# Mutations in a minibinder against FlgN

The target is the flagellar protein FlgN from Pantoea.

Target sequence: MSDTRERVKILLLDIKQDTQRYDGLTALLQQQREAMIAGNADALQQINAALLPLYQQLNDAALRRSDILQALKLASDSQGITQLLRYLPVPLAQQVESWWRTLEINARECQQLNARNGVLLTMQQETLESLTGAPSRTFVYSR

Starting binder sequence: SEKKEKLREYFEKVIEQVEMLPDGQQQLVFPLFPFDLSKPVREFFKKVLEVLEEGMKEGLSKEEIIEKLKEAYEEVMEEVEEEE

The two are predicted to dock like this:
Amino acid sequence: MSDTRERVKILLLDIKQDTQRYDGLTALLQQQREAMIAGNADALQQINAALLPLYQQLNDAALRRSDILQALKLASDSQGITQLLRYLPVPLAQQVESWWRTLEINARECQQLNARNGVLLTMQQETLESLTGAPSRTFVYSR
Amino acid sequence: SEKKEKLREYFEKVIEQVEMLPDGQQQLVFPLFPFDLSKPVREFFKKVLEVLEEGMKEGLSKEEIIEKLKEAYEEVMEEVEEEE
């Protein structure tokens, strides 16, 4: 039965592909910030439309990873990757560990870029409300 | 449970962002991309992305987006309760 080997192959390919996806995400988040600063609504719409499929791909890969690790009876998170490395030939384990560490670094950087863009969006919303004298007509903020 | 609490906290953060968006930009929620989150939060995030995509394509109002997000949250919470 080769289901275990196929599952591991899919998992490792997903990890490798995610390094490229996170590179693309970093670039889009930087472009998003630039478009926000410039007030370029058309660019923002295009960038946000490109972000959604990328987020979907990254999240789908993360769910596949969790399911595969669970099927292998490993922890279904980053601890499961560490456990898996012990069962791989050393050259492959070193490569996968490198990809995984790169993913973790890139993911943390994207999280910070995303948070920074969220702060900018909030500041722009507050500025707009100050200039128009009106809050959003659909909500009352903060209690 | 810890899984239920984390899911509730994430849901509240998503709703807060949707509520703070200016009129005419509700479909452009700035999502937090969670890392090392539990599976229920990842399942909910998948549904959040689907709702945002639908909102952008269909021109959903802020209220429609919030209602769909609440429905998605309840669906995932029910799945967590069934597994526990």

All structures and binding outcomes described here are computational predictions, not measurements.

## Phe35 to Leu, Leu49 to Lys, Leu52 to Ala

In the starting binder, loop residue Phe35 rests on target Gln111. In helix 2, Leu49 meets target Tyr55 and Gln56, while Leu52 grazes the target's own Leu52.

The variant scores far below the start. The binder shifts, bringing Leu35 against target Trp100, Leu103 and Glu104 and pairing Lys49 with target Asp60, while Lys39 loses its salt bridge to target Asp67. Removing nonpolar surface from helix 2 may contribute.

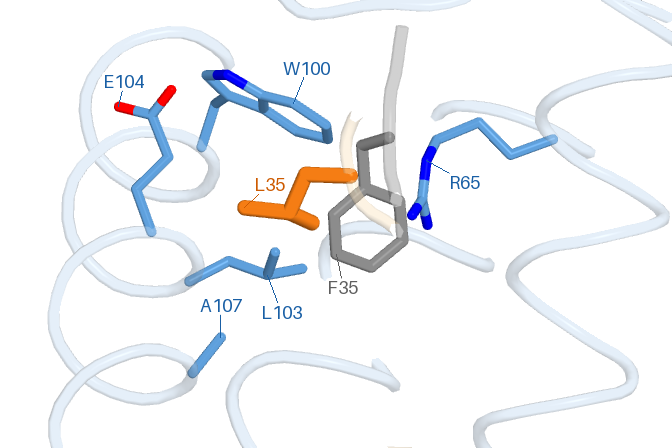
Phe35 to Leu, with the old binder overlaid on the new pose: old side chain gray, new orange, and target residues, including Trp100 and Leu103, blue. The close-ups each come from a single predicted structure, whose polar contacts are dashed; only those that persist from model to model count as bonds in the text.

## Arg42 to Tyr, Glu53 to Ser

Both sites lie in binder helix 2. Arg42 contacts target Ala62 and Leu63 and makes a backbone hydrogen bond with Asn59; Glu53 hydrogen-bonds to target Gln56.

This pair scores far below the start and yields no reliable pose. Either mutation could be responsible.

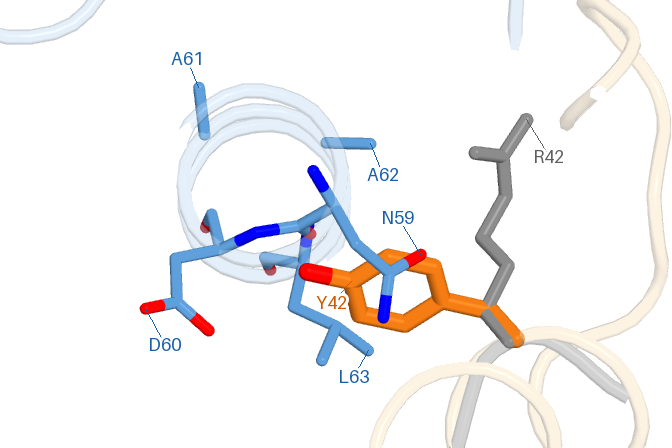
Arg42 to Tyr, overlaid on the earlier pose, near target Asn59, Ala62 and Leu63.

## Leu21 to Thr, Phe35 to Glu

The binder's loop residues Leu21 and Phe35 touch target Leu121 and Gln111, respectively.

The result scores below the start. In a shifted pose, Thr21 retains its partner, but Glu35 hardly reaches Gln111. Making two hydrophobic residues polar probably reduces the benefit of burying the loop.

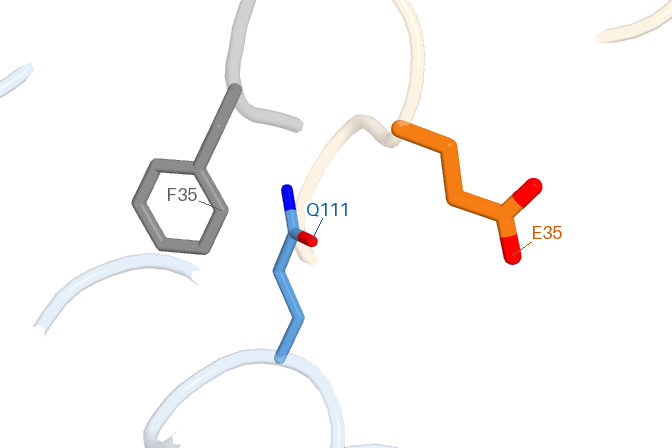
Phe35 to Glu near target Gln111, with the old binder overlaid on the new pose.

## Arg42 to Tyr, Ile66 to Glu

Binder Arg42 faces target Asn59, Ala62 and Leu63, whereas Ile66, in helix 3, has no persistent partner.

Scoring above the start, this variant becomes the best design so far. Tyr42 preserves arginine's contacts, and a shift brings binder Val29 against target Asn114. The ring may suit the nonpolar alanine and leucine, which would implicate Glu53 to Ser in the earlier loss.

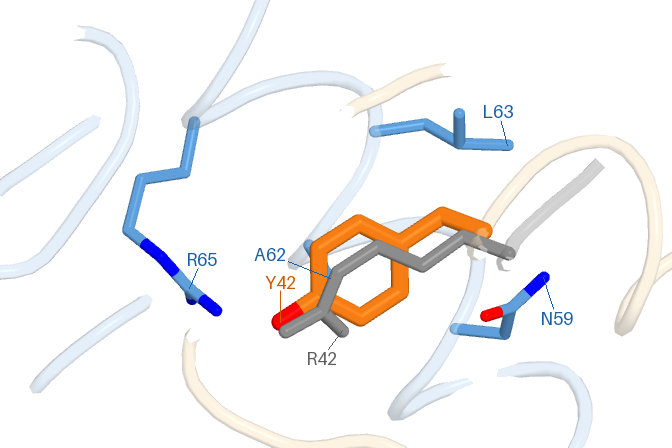
Arg42 to Tyr beside target Asn59, Ala62 and Leu63.

## Leu28 to Ser, Phe30 to Glu, Glu53 to Trp

Binder Leu28 now lies against target Leu121, Phe30 against target Leu51, Leu52 and Tyr55, and Glu53 against that same Leu52.

The variant scores far below the best design so far and cannot be placed reliably. Serine and glutamate are plausibly poor replacements against hydrophobic surfaces, though the bulky tryptophan may also interfere.

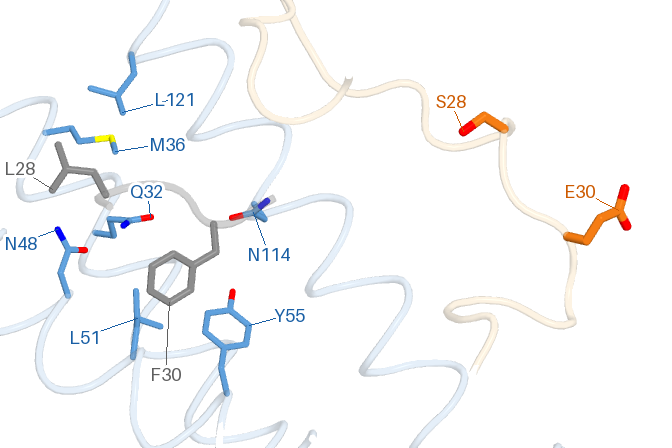
Phe30 to Glu and Leu28 to Ser, overlaid on the earlier pose, near target Leu51, Tyr55 and Leu121.

## Val29 to Thr, Phe35 to Met, Leu37 to Val, Phe45 to Leu

In the binder's loop, Val29 touches target Asn114, Asn117 and Gly118, Phe35 now sits among target Trp100, Leu103, Glu104 and Ala107, and Leu37 has no stable contact. Phe45, in helix 2, meets target Asn59.

Together the mutations score far below the best design so far. The binder adopts a different pose, with none of the new residues firmly engaged. The two lost rings may have helped set its orientation.

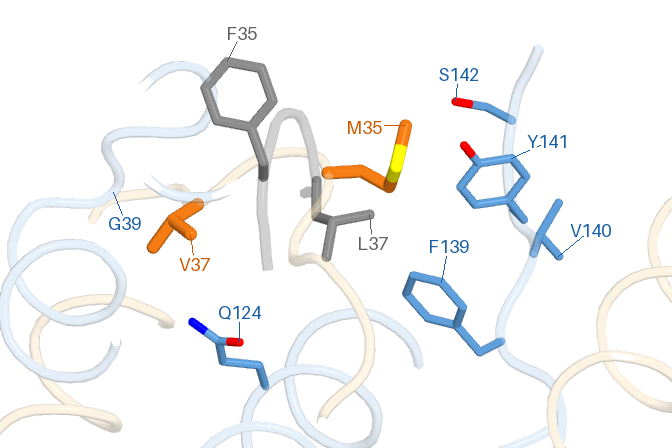
Phe35 to Met and Leu37 to Val, with the old binder overlaid on the new pose and target Phe139 and Tyr141 drawn.

## Asp23 to Asn, Leu32 to Phe, Glu66 to Ile

None of the three binder residues consistently touches FlgN. Two lie in the loop, and the mutation at 66 restores the original isoleucine.

The combination scores above the best design so far and is carried forward. Phe32 lies against target Gln111 and Asn114, and Asn23 brushes target Phe139. As the pose shifts, binder Met20, Gln25 and Leu28 gain contacts with target Gly118, Phe139 and Asn48, respectively. The larger side chain at 32 probably helps by reaching unused surface, although its effect is not isolated.

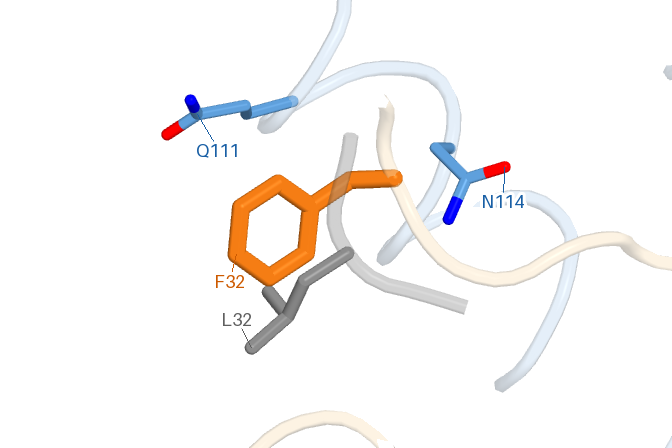
Leu32 to Phe beside target Gln111 and Asn114.

## Asn23 to Leu, Gln25 to Val, Phe35 to Ile

In the binder's loop, Gln25 rests on target Phe139, which Asn23 only grazes. Phe35 contacts target Tyr22 and the Trp100 patch.

This variant scores far below the best design so far. Val25 disengages, and Ile35 keeps target Leu103, Glu104 and Ala107 but loses Tyr22 and Trp100. A short, branched side chain seems unable to span the patch.

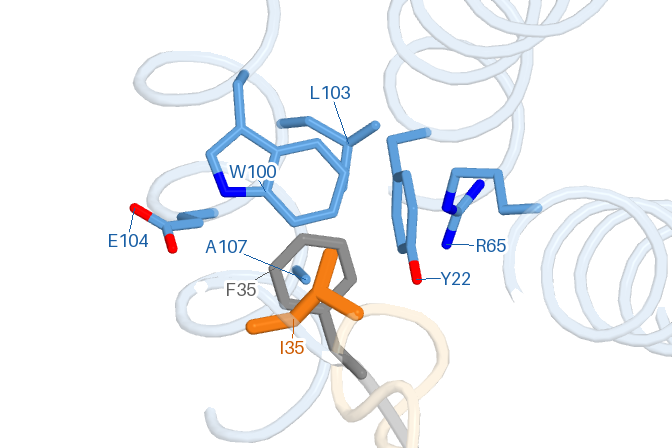
Phe35 to Ile among target Tyr22, Trp100 and Leu103.

## Gln25 to Glu, Phe30 to Ala, Tyr42 to Asn, Glu43 to Leu

Binder Gln25 touches target Phe139, and Phe30 covers target Asn48, Leu51 and Tyr55. In helix 2, Tyr42 and Glu43 share target Leu63.

The set scores below the best design so far. Leu43 retains its contact, but Glu25 detaches, Ala30 keeps only a backbone hydrogen bond to target Asn114, and Asn42 hydrogen-bonds to target Asn59 while leaving Ala62. Reduced aromatic packing is a likely cost.

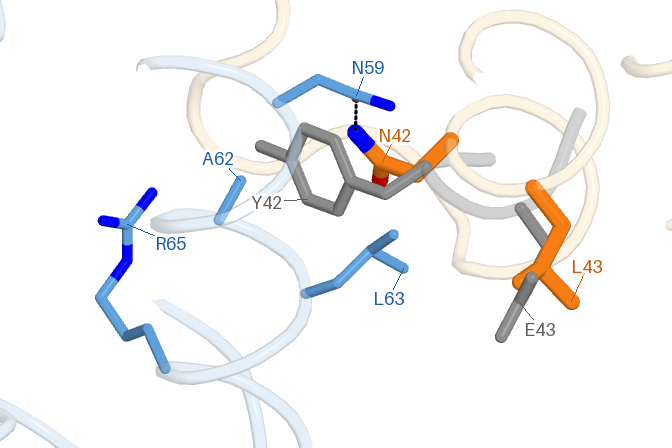
Tyr42 to Asn and Glu43 to Leu near target Asn59 and Leu63.

## Gln25 to Asn, Phe32 to Leu

Both mutations shrink binder loop residues: Gln25 contacts target Phe139, and Phe32 target Gln111 and Asn114.

The pair scores far below the best design so far, with no dependable pose. Earlier designs dock with Leu32, so shortening residue 25 may matter, alone or together with losing the ring.

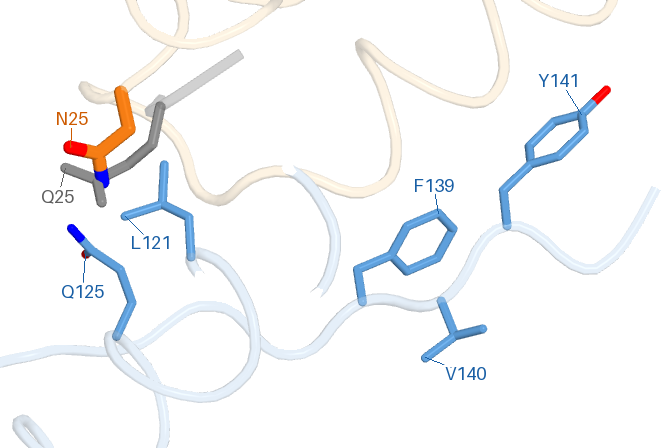
Gln25 to Asn with target Phe139 and Tyr141.

## Gln17 to Pro, Phe33 to Tyr, Tyr42 to Glu

Gln17, in binder helix 1, hydrogen-bonds to target Asn114. Loop residue Phe33 meets target Tyr22, Tyr55, Leu58 and Asn59, while Tyr42 covers target Asn59, Ala62 and Leu63.

The variant scores far below the best design so far, and its placement is uncertain. Proline could disrupt the helix, or the added hydroxyl and charge could be costly to bury.

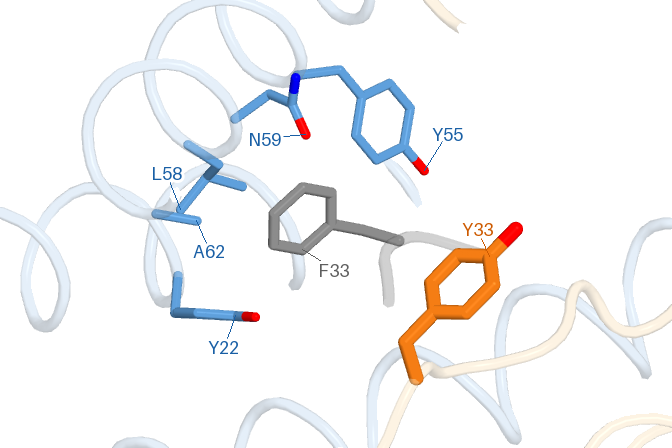
Phe33 to Tyr, overlaid on the earlier pose, near target Tyr22, Tyr55 and Leu58.

## Gln27 to Ile, Leu28 to Lys, Phe35 to Leu, Lys46 to Ile

Binder Leu28 lies against target Leu121 and Tyr141, and Phe35 occupies the target's Trp100 patch. Gln27 and Lys46 only skim target Asn48 and Asn59, respectively.

These mutations score far below the best design so far, and no trustworthy pose emerges. A charge at 28 and a smaller residue at 35 plausibly disturb two hydrophobic anchors at once.

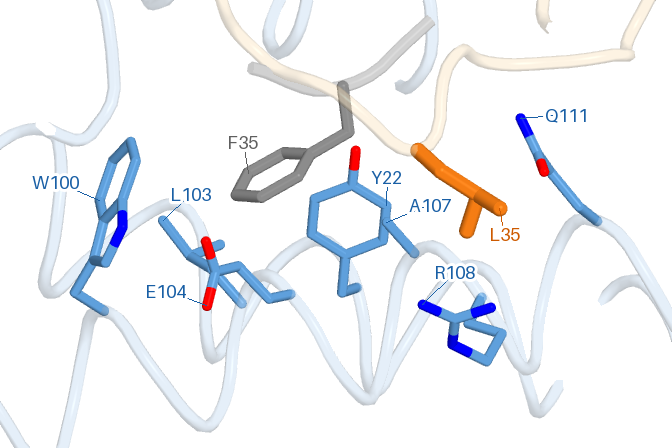
Phe35 to Leu with target Tyr22, Trp100 and Leu103.

## Asn23 to Leu, Tyr42 to Lys, Leu49 to Phe

Binder Asn23 brushes target Phe139. Along helix 2, Tyr42 covers target Asn59, Ala62 and Leu63, and Leu49 meets target Leu52, Tyr55 and Gln56.

The result scores far below the best design so far. Lys42 gains a hydrogen bond to target Ser66 and Phe49 reaches target Asn59, but binder Met20 and Pro22 lose contacts with target Thr122. The local gains may come at the expense of fit elsewhere.

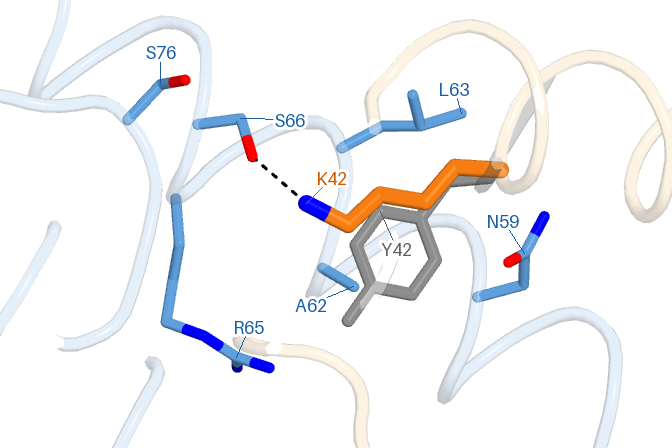
Tyr42 to Lys near target Ala62, Leu63 and Ser66.

## Pro31 to Lys, Tyr42 to Leu

The binder's loop residue Pro31 lightly touches target Tyr55 and Asn114, and Tyr42 rests on target Asn59, Ala62 and Leu63.

This pair scores below the best design so far. Lys31 remains peripheral and Leu42 keeps most of tyrosine's contacts, but binder Met20 and Leu21 leave target Gly118. Losing either proline's rigidity or tyrosine's broad face could explain the shift.

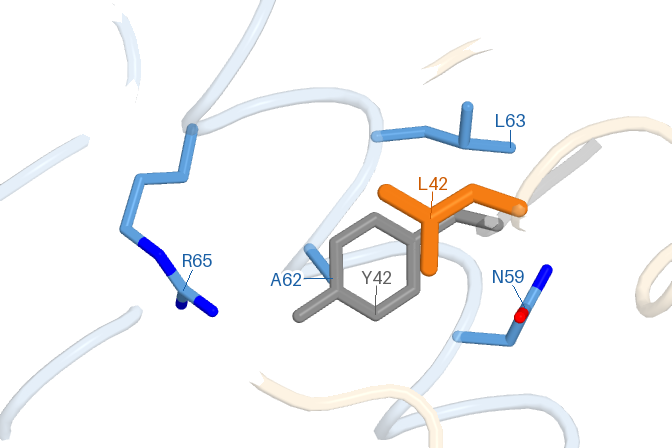
Tyr42 to Leu near target Asn59, Ala62 and Leu63.

## Phe33 to Ile, Leu37 to Met

In the binder's loop, Phe33 contacts target Tyr22, Tyr55, Leu58 and Asn59, while Leu37 grazes target Ser76.

The variant scores about level with the best design so far and is not retained. Ile33 keeps Tyr55 and Leu58, Met37 has no lasting contact, and binder Phe30 gains target Leu52. Hydrophobic bulk without a ring may suffice at 33.

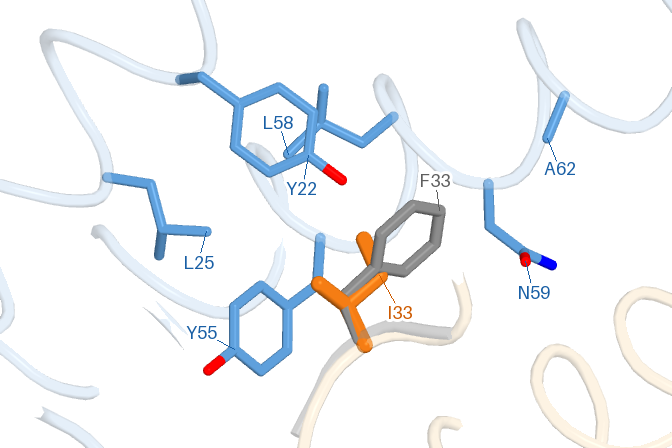
Phe33 to Ile near target Tyr22, Tyr55 and Leu58.

## Gln26 to Glu, Leu37 to Ser, Glu43 to Lys, Glu50 to Lys

Binder Gln26, in the loop, and Glu50, in helix 2, lack stable contacts. Leu37 skims target Ser76, and Glu43 rests on target Leu63.

The combination scores above the best design so far and replaces it. Ser37 and Lys43 just reach target Asp77 and Leu63, respectively, and the other two stay free. Binder Phe30 gains target Leu52 while some other contacts lapse. The contacts do not explain the improvement, although lysines may complement nearby acidic target residues.

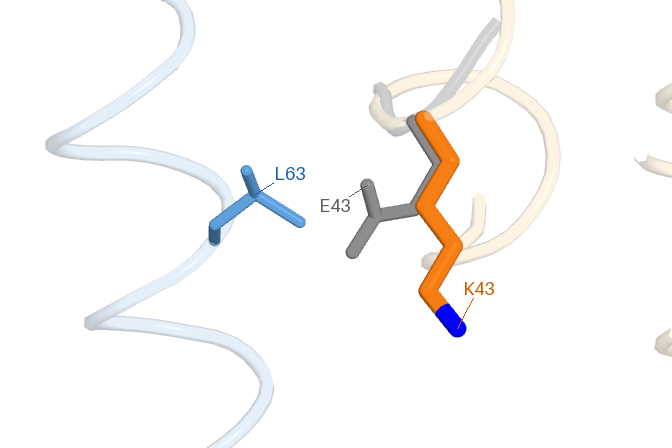
Glu43 to Lys beside target Leu63.

## The final design and what FlgN favors

That last variant is the best overall and scores far above the start, with a confidently predicted interface. It carries Asp23 to Asn, Gln26 to Glu, Leu32 to Phe, Leu37 to Ser, Arg42 to Tyr, Glu43 to Lys and Glu50 to Lys.

Final sequence: SEKKEKLREYFEKVIEQVEMLPNGQEQLVFPFFPFDSSKPVYKFFKKVLKVLEEGMKEGLSKEEIIEKLKEAYEEVMEEVEEEE

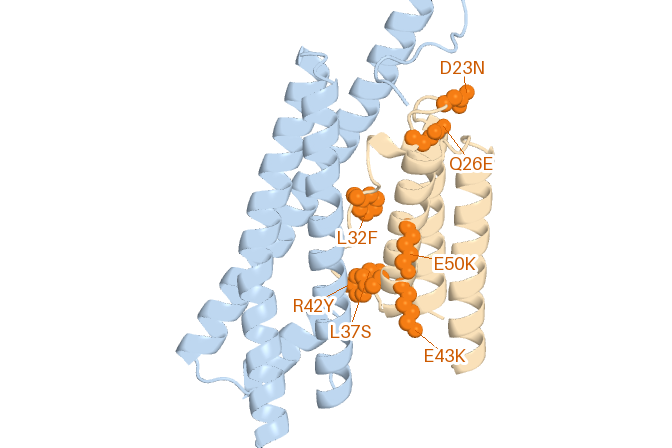
The final complex, with the target pale blue, the binder pale orange and side chains that differ from the start as orange spheres.

Because every variant combines mutations, preferences at single positions are inferences. The predictions favor a binder loop with large hydrophobic anchors: Leu28 against target Leu44, Leu121 and Tyr141; Phe30 against target Leu51, Leu52 and Tyr55; Phe32 against target Gln111; and Phe35 among target Tyr22, Trp100 and Leu103. Binder position 33 appears to accept phenylalanine or isoleucine, while 25 favors glutamine, which reaches target Phe139 and hydrogen-bonds to the backbone of Tyr141.

In binder helix 2, the predictions favor Tyr42 over target Ala62 and Leu63, with Phe45, Leu49 and Glu53 retained along the same target helix. Peripheral binder positions 26, 37, 43 and 50 tolerate polar or charged residues. The predictions disfavor shrinking or charging the anchors at 28, 30 and 35, and replacing Gln25 or Tyr42, even when a substitute gains a hydrogen bond.